Side-chain swaps in a nanobody against a bacterial DUF4242 protein

The surface that the nanobody covered on its target, a bacterial DUF4242 domain-containing protein, was made up mostly of helices and neighbouring loops. The binder, a VHH of 123 residues, met it with all three of its complementarity-determining regions (CDRs).

Target sequence: MAQDGLQTFVIERPIPGVGSFPLARKEGISRASNAAIAQMEGKVEWVHSYLTEVGTVCIYRATDEGQIADHAQLAGAPLGPITAVDRVLPD

Starting binder: QVQLVESGGGLAQAGGSLRLSCAASGRTFDDLAMAWFRQPPGKEREFVAAGPGYFGITYYADSVKGRFTISRDNAKNTVYLQMNSLKPEDTAVYYCAAREGGYPPGPEEYDYWGQGTQVTVSS

Folding the sequences together gives this model.
Amino acid sequence: MAQDGLQTFVIERPIPGVGSFPLARKEGISRASNAAIAQMEGKVEWVHSYLTEVGTVCIYRATDEGQIADHAQLAGAPLGPITAVDRVLPD
Amino acid sequence: QVQLVESGGGLAQAGGSLRLSCAASGRTFDDLAMAWFRQPPGKEREFVAAGPGYFGITYYADSVKGRFTISRDNAKNTVYLQMNSLKPEDTAVYYCAAREGGYPPGPEEYDYWGQGTQVTVSS
Repeated sequence: MAQDGLQTFVIERPIPGVGSFPLARKEGISRASNAAIAQMEGKVEWVHSYLTEVGTVCIYRATDEGQIADHAQLAGAPLGPITAVDRVLPD
Repeated sequence: QVQLVESGGGLAQAGGSLRLSCAASGRTFDDLAMAWFRQPPGKEREFVAAGPGYFGITYYADSVKGRFTISRDNAKNTVYLQMNSLKPEDTAVYYCAAREGGYPPGPEEYDYWGQGTQVTVSS
């Protein structure tokens, strides 16, 4: 556990074509995700997301993997593999 | 404030189809989580379908998967439930529901409800 009680996770979400969604829809995705995070009492934190033609790769911090799953349901987001981050490769 | 009005209910034969519509009033429709619930005779209200939101994901109760399809037209502020391969067990009052935020499974988490539309499926 990090100093704030949150661990880093990599989440893959299958969302075909998300990288090519209209800007307004991408903004809606962000609003839906952030509205869900706001309900979770600091147990989940979004760091950033990469959008591809097949989905997103999201970096989150959370108290546990279960919170990542709860966030996905609240946001209406698909959920693929969740991988806990043990270490960061040094420079 | 959001007002929801369902339509499209009625009598169907087993194996038949019906399409329900739920028209919403309000300029925030695009951000609302939309769902369908139903209350069979003598039973508690149960989840049927929800979505799609901006991620494009839909959710279905196991009892309706493959037979029912939820869809949404944000330009018309309307969500639809296409019900195919109807069974007598689908007989219920169908309710459209909405909330700000996400898609929790229980009806107590939804803030806005329509009046309901009766669906009756005879064998």

Every structure here was computed, and every effect came from comparing predicted interfaces, with nothing measured. Residues are numbered sequentially along each chain, without an antibody numbering scheme. In each round a script made one or more swaps in the template, meaning the best binder up to that point.

Round 1. G102M placed a side chain on a CDR3 glycine whose backbone hydrogen-bonded to the backbone of target L74. Following this swap, the binder was predicted to hold the target about as tightly as the template. The methionine lay against target A35, A36 and Q39, but the bond to L74 was gone, so the new packing may simply have offset the loss. G102 was kept.

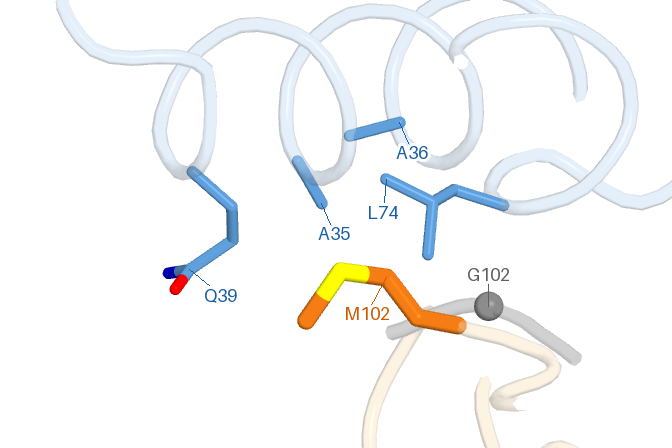
G102M beside target A35, A36, Q39 and L74, with the old residue in gray, the new side chain in orange and the target's residues in blue. These views use one predicted model apiece and draw its polar contacts as dashes; the text goes by what most predictions agree on, which may be fewer bonds.

Round 2. Y54N replaced a CDR2 tyrosine that rested on target R25, G28 and I29, with a backbone hydrogen bond to R25 and another hydrogen bond to target R31. For this variant, we'd expect binding to be far weaker than the template's. No reliable bound arrangement emerged. Asparagine was probably too small and polar to cover the helix where target G28 leaves room for a ring. Y54 stayed.

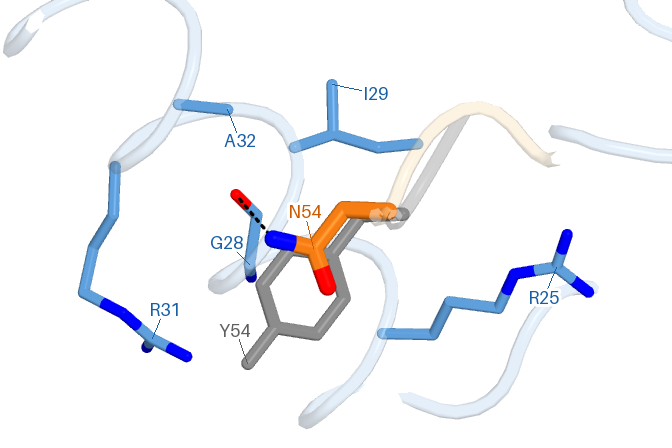
Y54N with target R25, G28, I29, R31 and A32.

Round 3. D31R reversed the charge of a CDR1 aspartate that formed a salt bridge with target R31. In our computational screen, the swap was predicted to weaken binding severely. The binder could no longer be placed with confidence. An attractive pair had become two positive side chains, which would plausibly repel each other, and the swap was dropped.

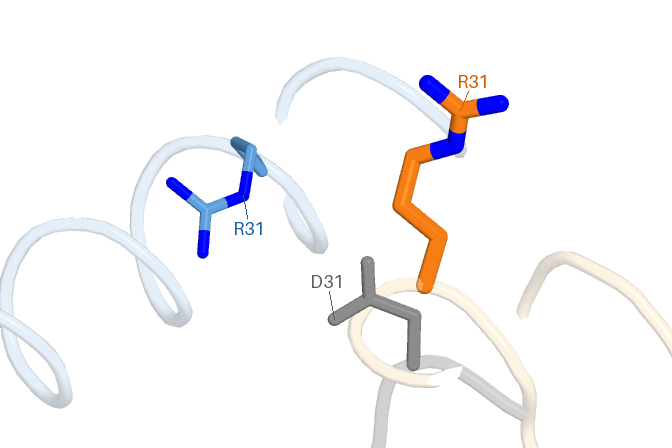
The binder's D31R swap with target R31.

Round 4. Y103H changed a CDR3 tyrosine that lay on target G76 and shared a backbone hydrogen bond with target L74. Set against the template, the variant was a weaker binder in the prediction. Histidine only grazed target Q73, L74 and G76, and binder Y59 also lost its packing on G76. The smaller, more polar ring seemed to support this edge of the interface less well. Y103 was retained.

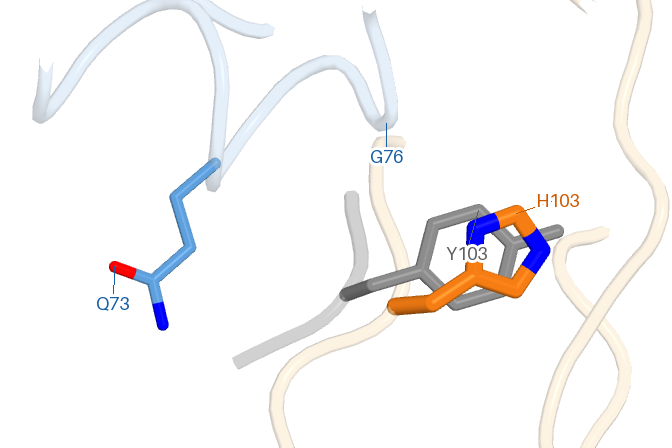
Y103H near target Q73 and G76.

Round 5. F55H altered a CDR2 phenylalanine nestled among target I15, I29, A75, G76, A77 and P78. As modelled, the variant looked like a much worse binder than the template. It gave no trustworthy complex to inspect. These target residues form a largely nonpolar patch, which would probably repay histidine poorly for giving up its hydrogen bonds to water. The swap was discarded.

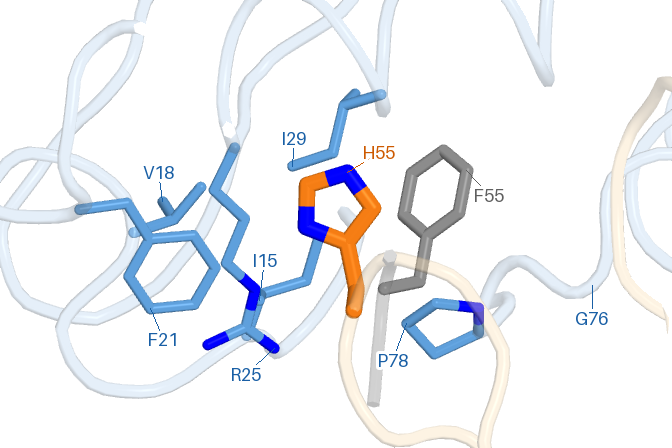
F55H, laid onto the earlier design's pose, with target I15, V18, F21, R25, I29, G76 and P78.

Round 6. Y54R put arginine in place of the tyrosine that covered target R25, G28 and I29 and hydrogen-bonded to R25 and R31. Following the swap, the binder was computed to bind far more weakly. Its position on the target was left uncertain. A flexible, positive side chain was likely a poor substitute for a flat ring, especially near two target arginines. The template was unchanged.

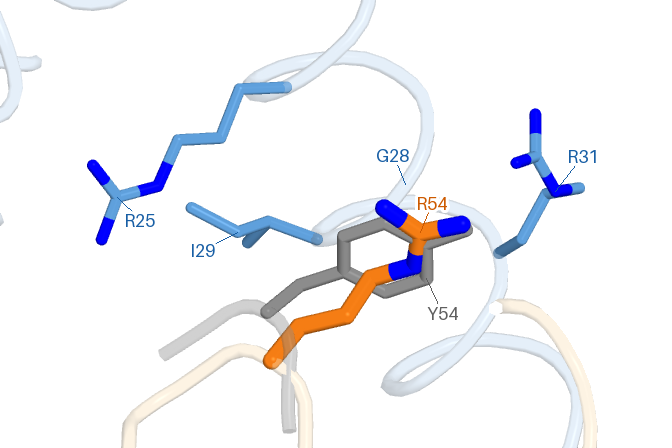
Y54R with target R25, G28, I29 and R31.

Round 7. G101I added a branched side chain to a CDR3 glycine that only brushed target Q39 and L74. Following this swap, the binder was predicted to hold the target more tightly. Isoleucine settled against target A35, A36 and L74, although binder Y103 lost its backbone hydrogen bond to L74. Covering this nonpolar helical surface apparently outweighed the lost bond. The G101I variant became the template.

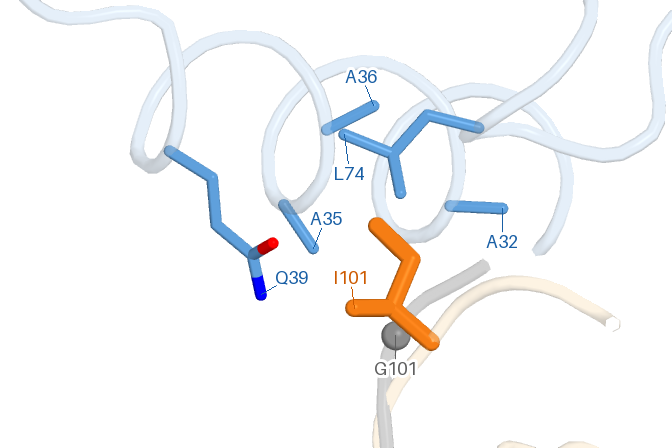
G101I among target A32, A35, A36, Q39 and L74.

Round 8. F55Y, R99I and I101F were made together. Binder F55 had touched target I15, I29 and G76 through P78, I101 had touched target A35, A36 and L74, and R99 in CDR3 had no lasting contact. For this variant, we'd expect much weaker binding than the template's. Y55 kept the same neighbours and added target A75, I99 made no stable contact, and F101 lay on target R31 instead of the nonpolar patch. The ring at 101 may have been too bulky, but the round could not assign blame to one swap. The set was dropped.

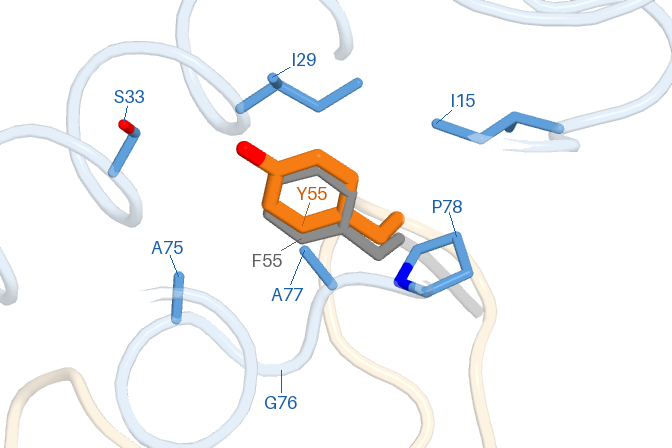
F55Y with target I15, I29, S33 and A75 through P78.

Round 9. Y59Q replaced a CDR2 tyrosine that made only glancing contact with target Q73 and G76. Our computational screen predicted that it would weaken binding. Glutamine had no persistent contact with the target. So light a touch hardly explained the result, though the ring may have helped to support nearby binder residues. Y59 stayed.

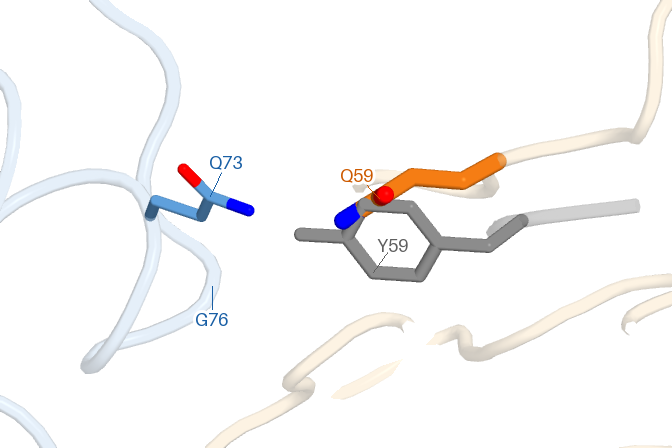
Y59Q near target Q73 and G76.

Round 10. Y103I exchanged the tyrosine resting on target G76 for a branched aliphatic residue. Set against the template, the variant was computed to be a weaker binder. Yet isoleucine still lay on G76 and regained the backbone hydrogen bond with target L74, while binder R99 gained a hydrogen bond to target Q39. The contacts did not account for the decline, and the swap was not kept.

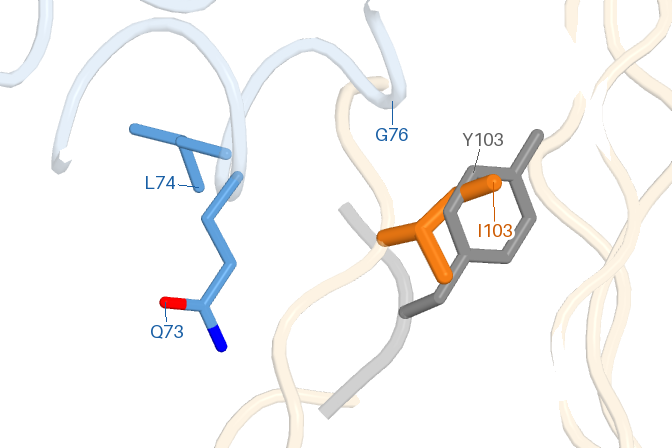
Y103I with target Q73, L74 and G76.

Round 11. Y54T, Y59N and G102D came as a set. Binder Y54 had engaged target R25, G28, I29 and R31, Y59 had skimmed target Q73 and G76, and G102 had bonded to the backbone of target L74. In the prediction, the variant looked like a far worse binder than the template. No dependable pose was found. Removing either ring had already been costly, so both losses may have contributed, while the effect of G102D could not be separated. None was carried forward.

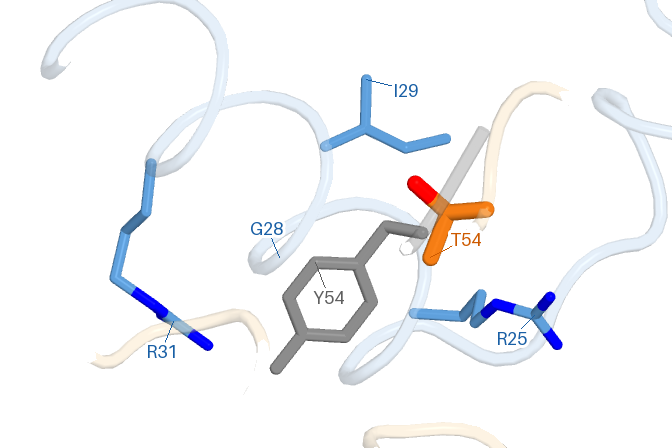
Y54T with target R25, G28, I29 and R31.

Round 12. D31R was tried again, now on the template carrying I101, where the aspartate still paired with target R31. Following the swap, the binder was modelled as binding much more weakly. Once more it had no well-defined place on the target. The added CDR3 packing evidently could not make up for the charge reversal, and D31 was kept.

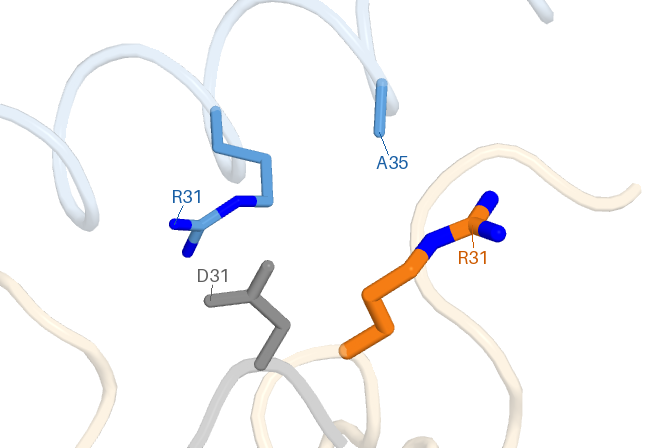
The binder's D31R swap with target R31 and A35.

Round 13. D31N replaced the salt-bridge partner of target R31 with a neutral residue of nearly the same shape. Following this swap, the binder was expected to hold the target far less tightly. Asparagine made only faint contact with the arginine. Because the swap added neither bulk nor positive charge, it suggested that the negative charge itself was what mattered. The template stood.

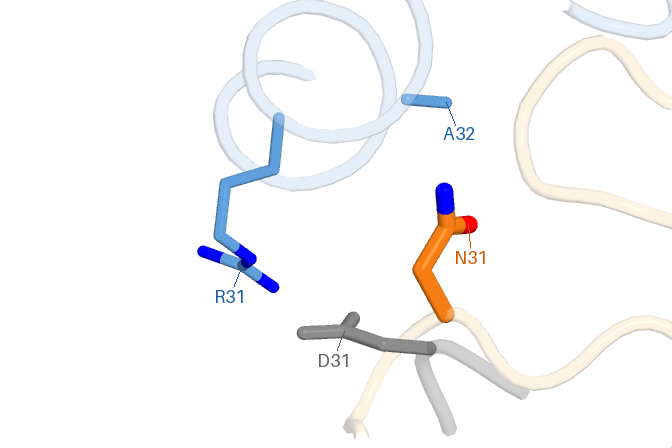
The binder's D31N swap with target R31 and A32.

Round 14. Y59L, I101R and Y103H were combined. Binder Y59 had brushed target Q73 and G76, I101 had covered target A35, A36 and L74, and Y103 had leaned on target G76. For this variant, we'd expect binding far below the template's. The complex was too uncertain to read contacts from. Arginine probably suited the nonpolar patch poorly, and Y103H had been unfavorable alone, but the share of each swap remained unknown. All were discarded.

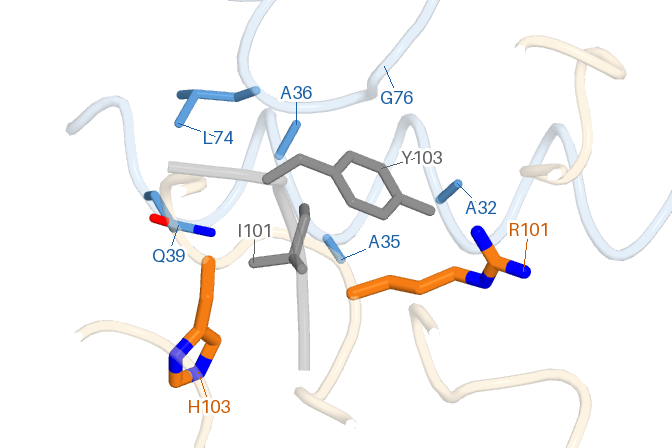
I101R and Y103H with target A32, A35, A36, Q39, L74 and G76.

Round 15. I101M put a longer, unbranched side chain where isoleucine met target A35, A36 and L74. In our computational screen, it was predicted to weaken binding. Methionine touched target A32 and A35, giving up A36 and L74, while binder F55 picked up target A75. Nonpolar character alone seemed insufficient, and the compact branch of isoleucine probably bridged A36 and L74 better. I101 remained.

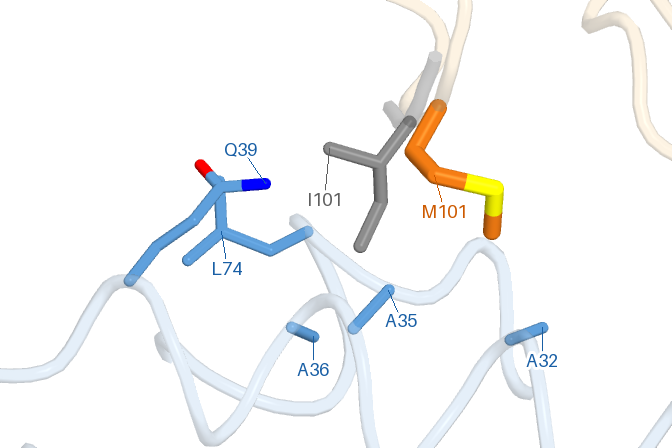
I101M among target A32, A35, A36, Q39 and L74.

Round 16. F55Y, this time alone, added a hydroxyl to the ring lying against target I15, I29, G76, A77 and P78. Set against the template, the variant was predicted to be a stronger binder. Tyrosine touched the same residues, so the contacts offered no clear reason for the gain. The result did suggest that the loss in round 8 arose from R99I, I101F or the combination. Y55 joined I101 in the template.

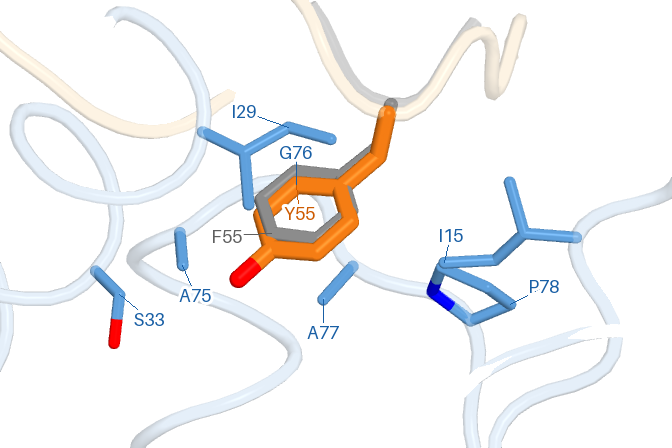
F55Y among target I15, I29, S33, A75, G76, A77 and P78.

Round 17. Y59R introduced a positive charge at a tyrosine that now only skimmed target G76. As modelled, the variant looked like a worse binder than the template. Arginine just reached target Q73, and the CDR3 contacts shifted. Binder I101 lost target A36 and L74, and the backbone hydrogen bond to L74 passed from binder G102 to Y103. Position 59 therefore seemed to influence how CDR3 was seated. The swap was dropped.

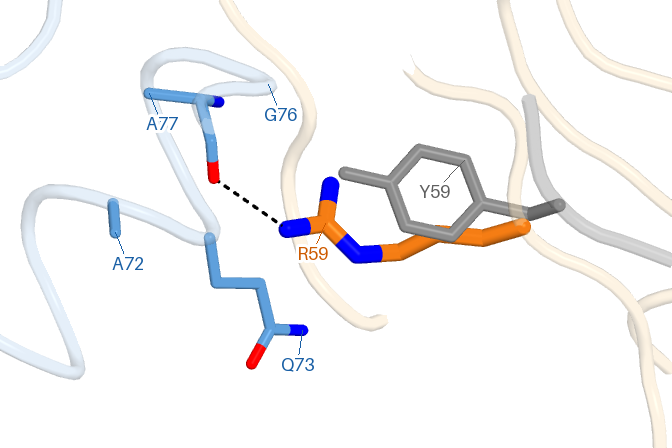
Y59R near target A72, Q73, G76 and A77.

Round 18. Y54F, I57V and G106E were made together. Binder Y54 had covered target R25, G28 and I29 and hydrogen-bonded to R25 and R31, I57 in CDR2 had touched target P78, and G106 in CDR3 had no lasting contact. Following these swaps, the binder was predicted to bind more strongly. F54 kept the packing and the backbone bond to target R25, losing only the bond to R31. V57 met target G76 and A77 as well as P78, and E106 found no steady partner. The smaller valine may have let CDR2 sit closer, but no swap was tested alone. All three entered the template.

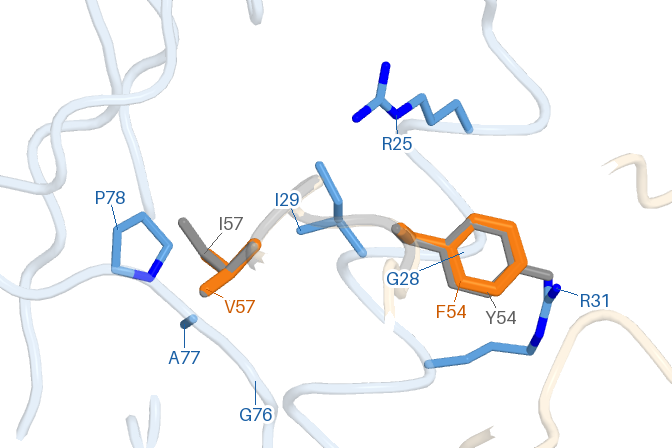
Y54F and I57V with target R25, G28, I29, R31, G76, A77 and P78.

Round 19. Y103L substituted leucine for the tyrosine lying on target G76. Following this swap, the binder was expected to hold the target less tightly. Leucine lost that contact and only grazed target Q73. Together with the histidine and isoleucine variants, this suggested that the broad tyrosine ring best suited the exposed backbone at the target's glycine. Y103 was kept.

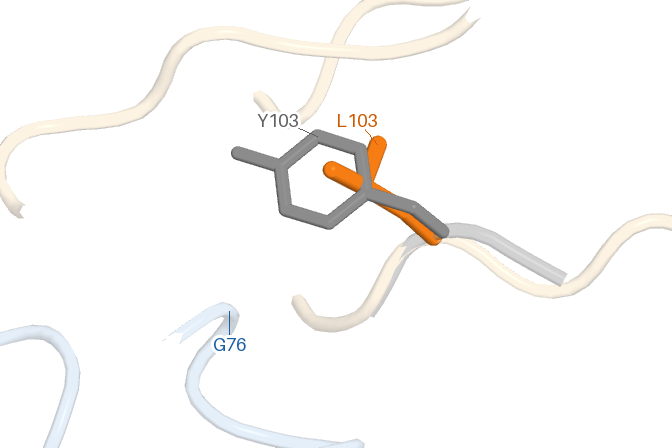
Y103L with target G76.

The best design overall was the template from round 18, carrying Y54F, F55Y, I57V, G101I and G106E. It was predicted to bind far better than the starting nanobody, and its interface was modelled with confidence.

Final binder: QVQLVESGGGLAQAGGSLRLSCAASGRTFDDLAMAWFRQPPGKEREFVAAGPGFYGVTYYADSVKGRFTISRDNAKNTVYLQMNSLKPEDTAVYYCAAREIGYPPEPEEYDYWGQGTQVTVSS

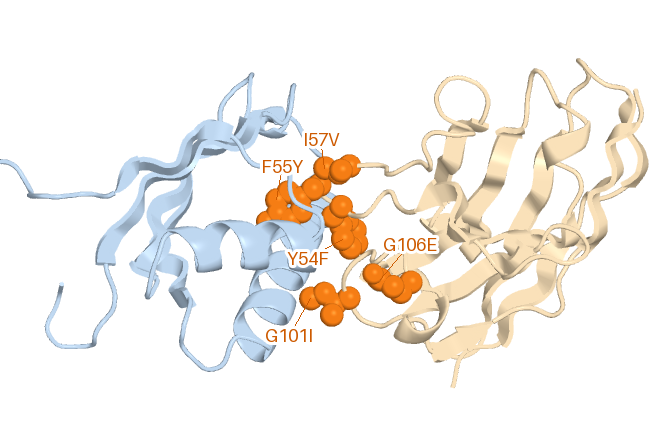
The whole final complex, with the target in pale blue, the binder in pale orange and the side chains that differ from the start as orange spheres.

Against this target, the predictions favored a salt bridge beside a run of closely fitted, mostly nonpolar contacts. Binder position 31 needed a negative charge to pair with target R31. In CDR2, position 54 did best with an aromatic ring over target R25, G28 and I29, and its hydroxyl appeared dispensable. At 55, tyrosine was preferred to phenylalanine in the patch formed by target I15, I29 and A75 through P78. Valine at 57 fitted alongside, though its own benefit, like that of E106, was not established.

In CDR3, the predictions favored isoleucine at 101 against target A35, A36 and L74, and tyrosine at 103 over target G76. Glycine at 102 supplied a backbone hydrogen bond to target L74, and methionine there offered no advantage. The nearby CDR2 residue Y59 was worth keeping despite its slight contact.

The changes to avoid, by the same predictions, were neutralizing or reversing the charge of binder D31, putting small polar or positive residues at 54 or 59, placing histidine at 55, and trading Y103 for a smaller side chain. At 101, methionine fell short of isoleucine, and phenylalanine and arginine appeared only in combinations that fared much worse.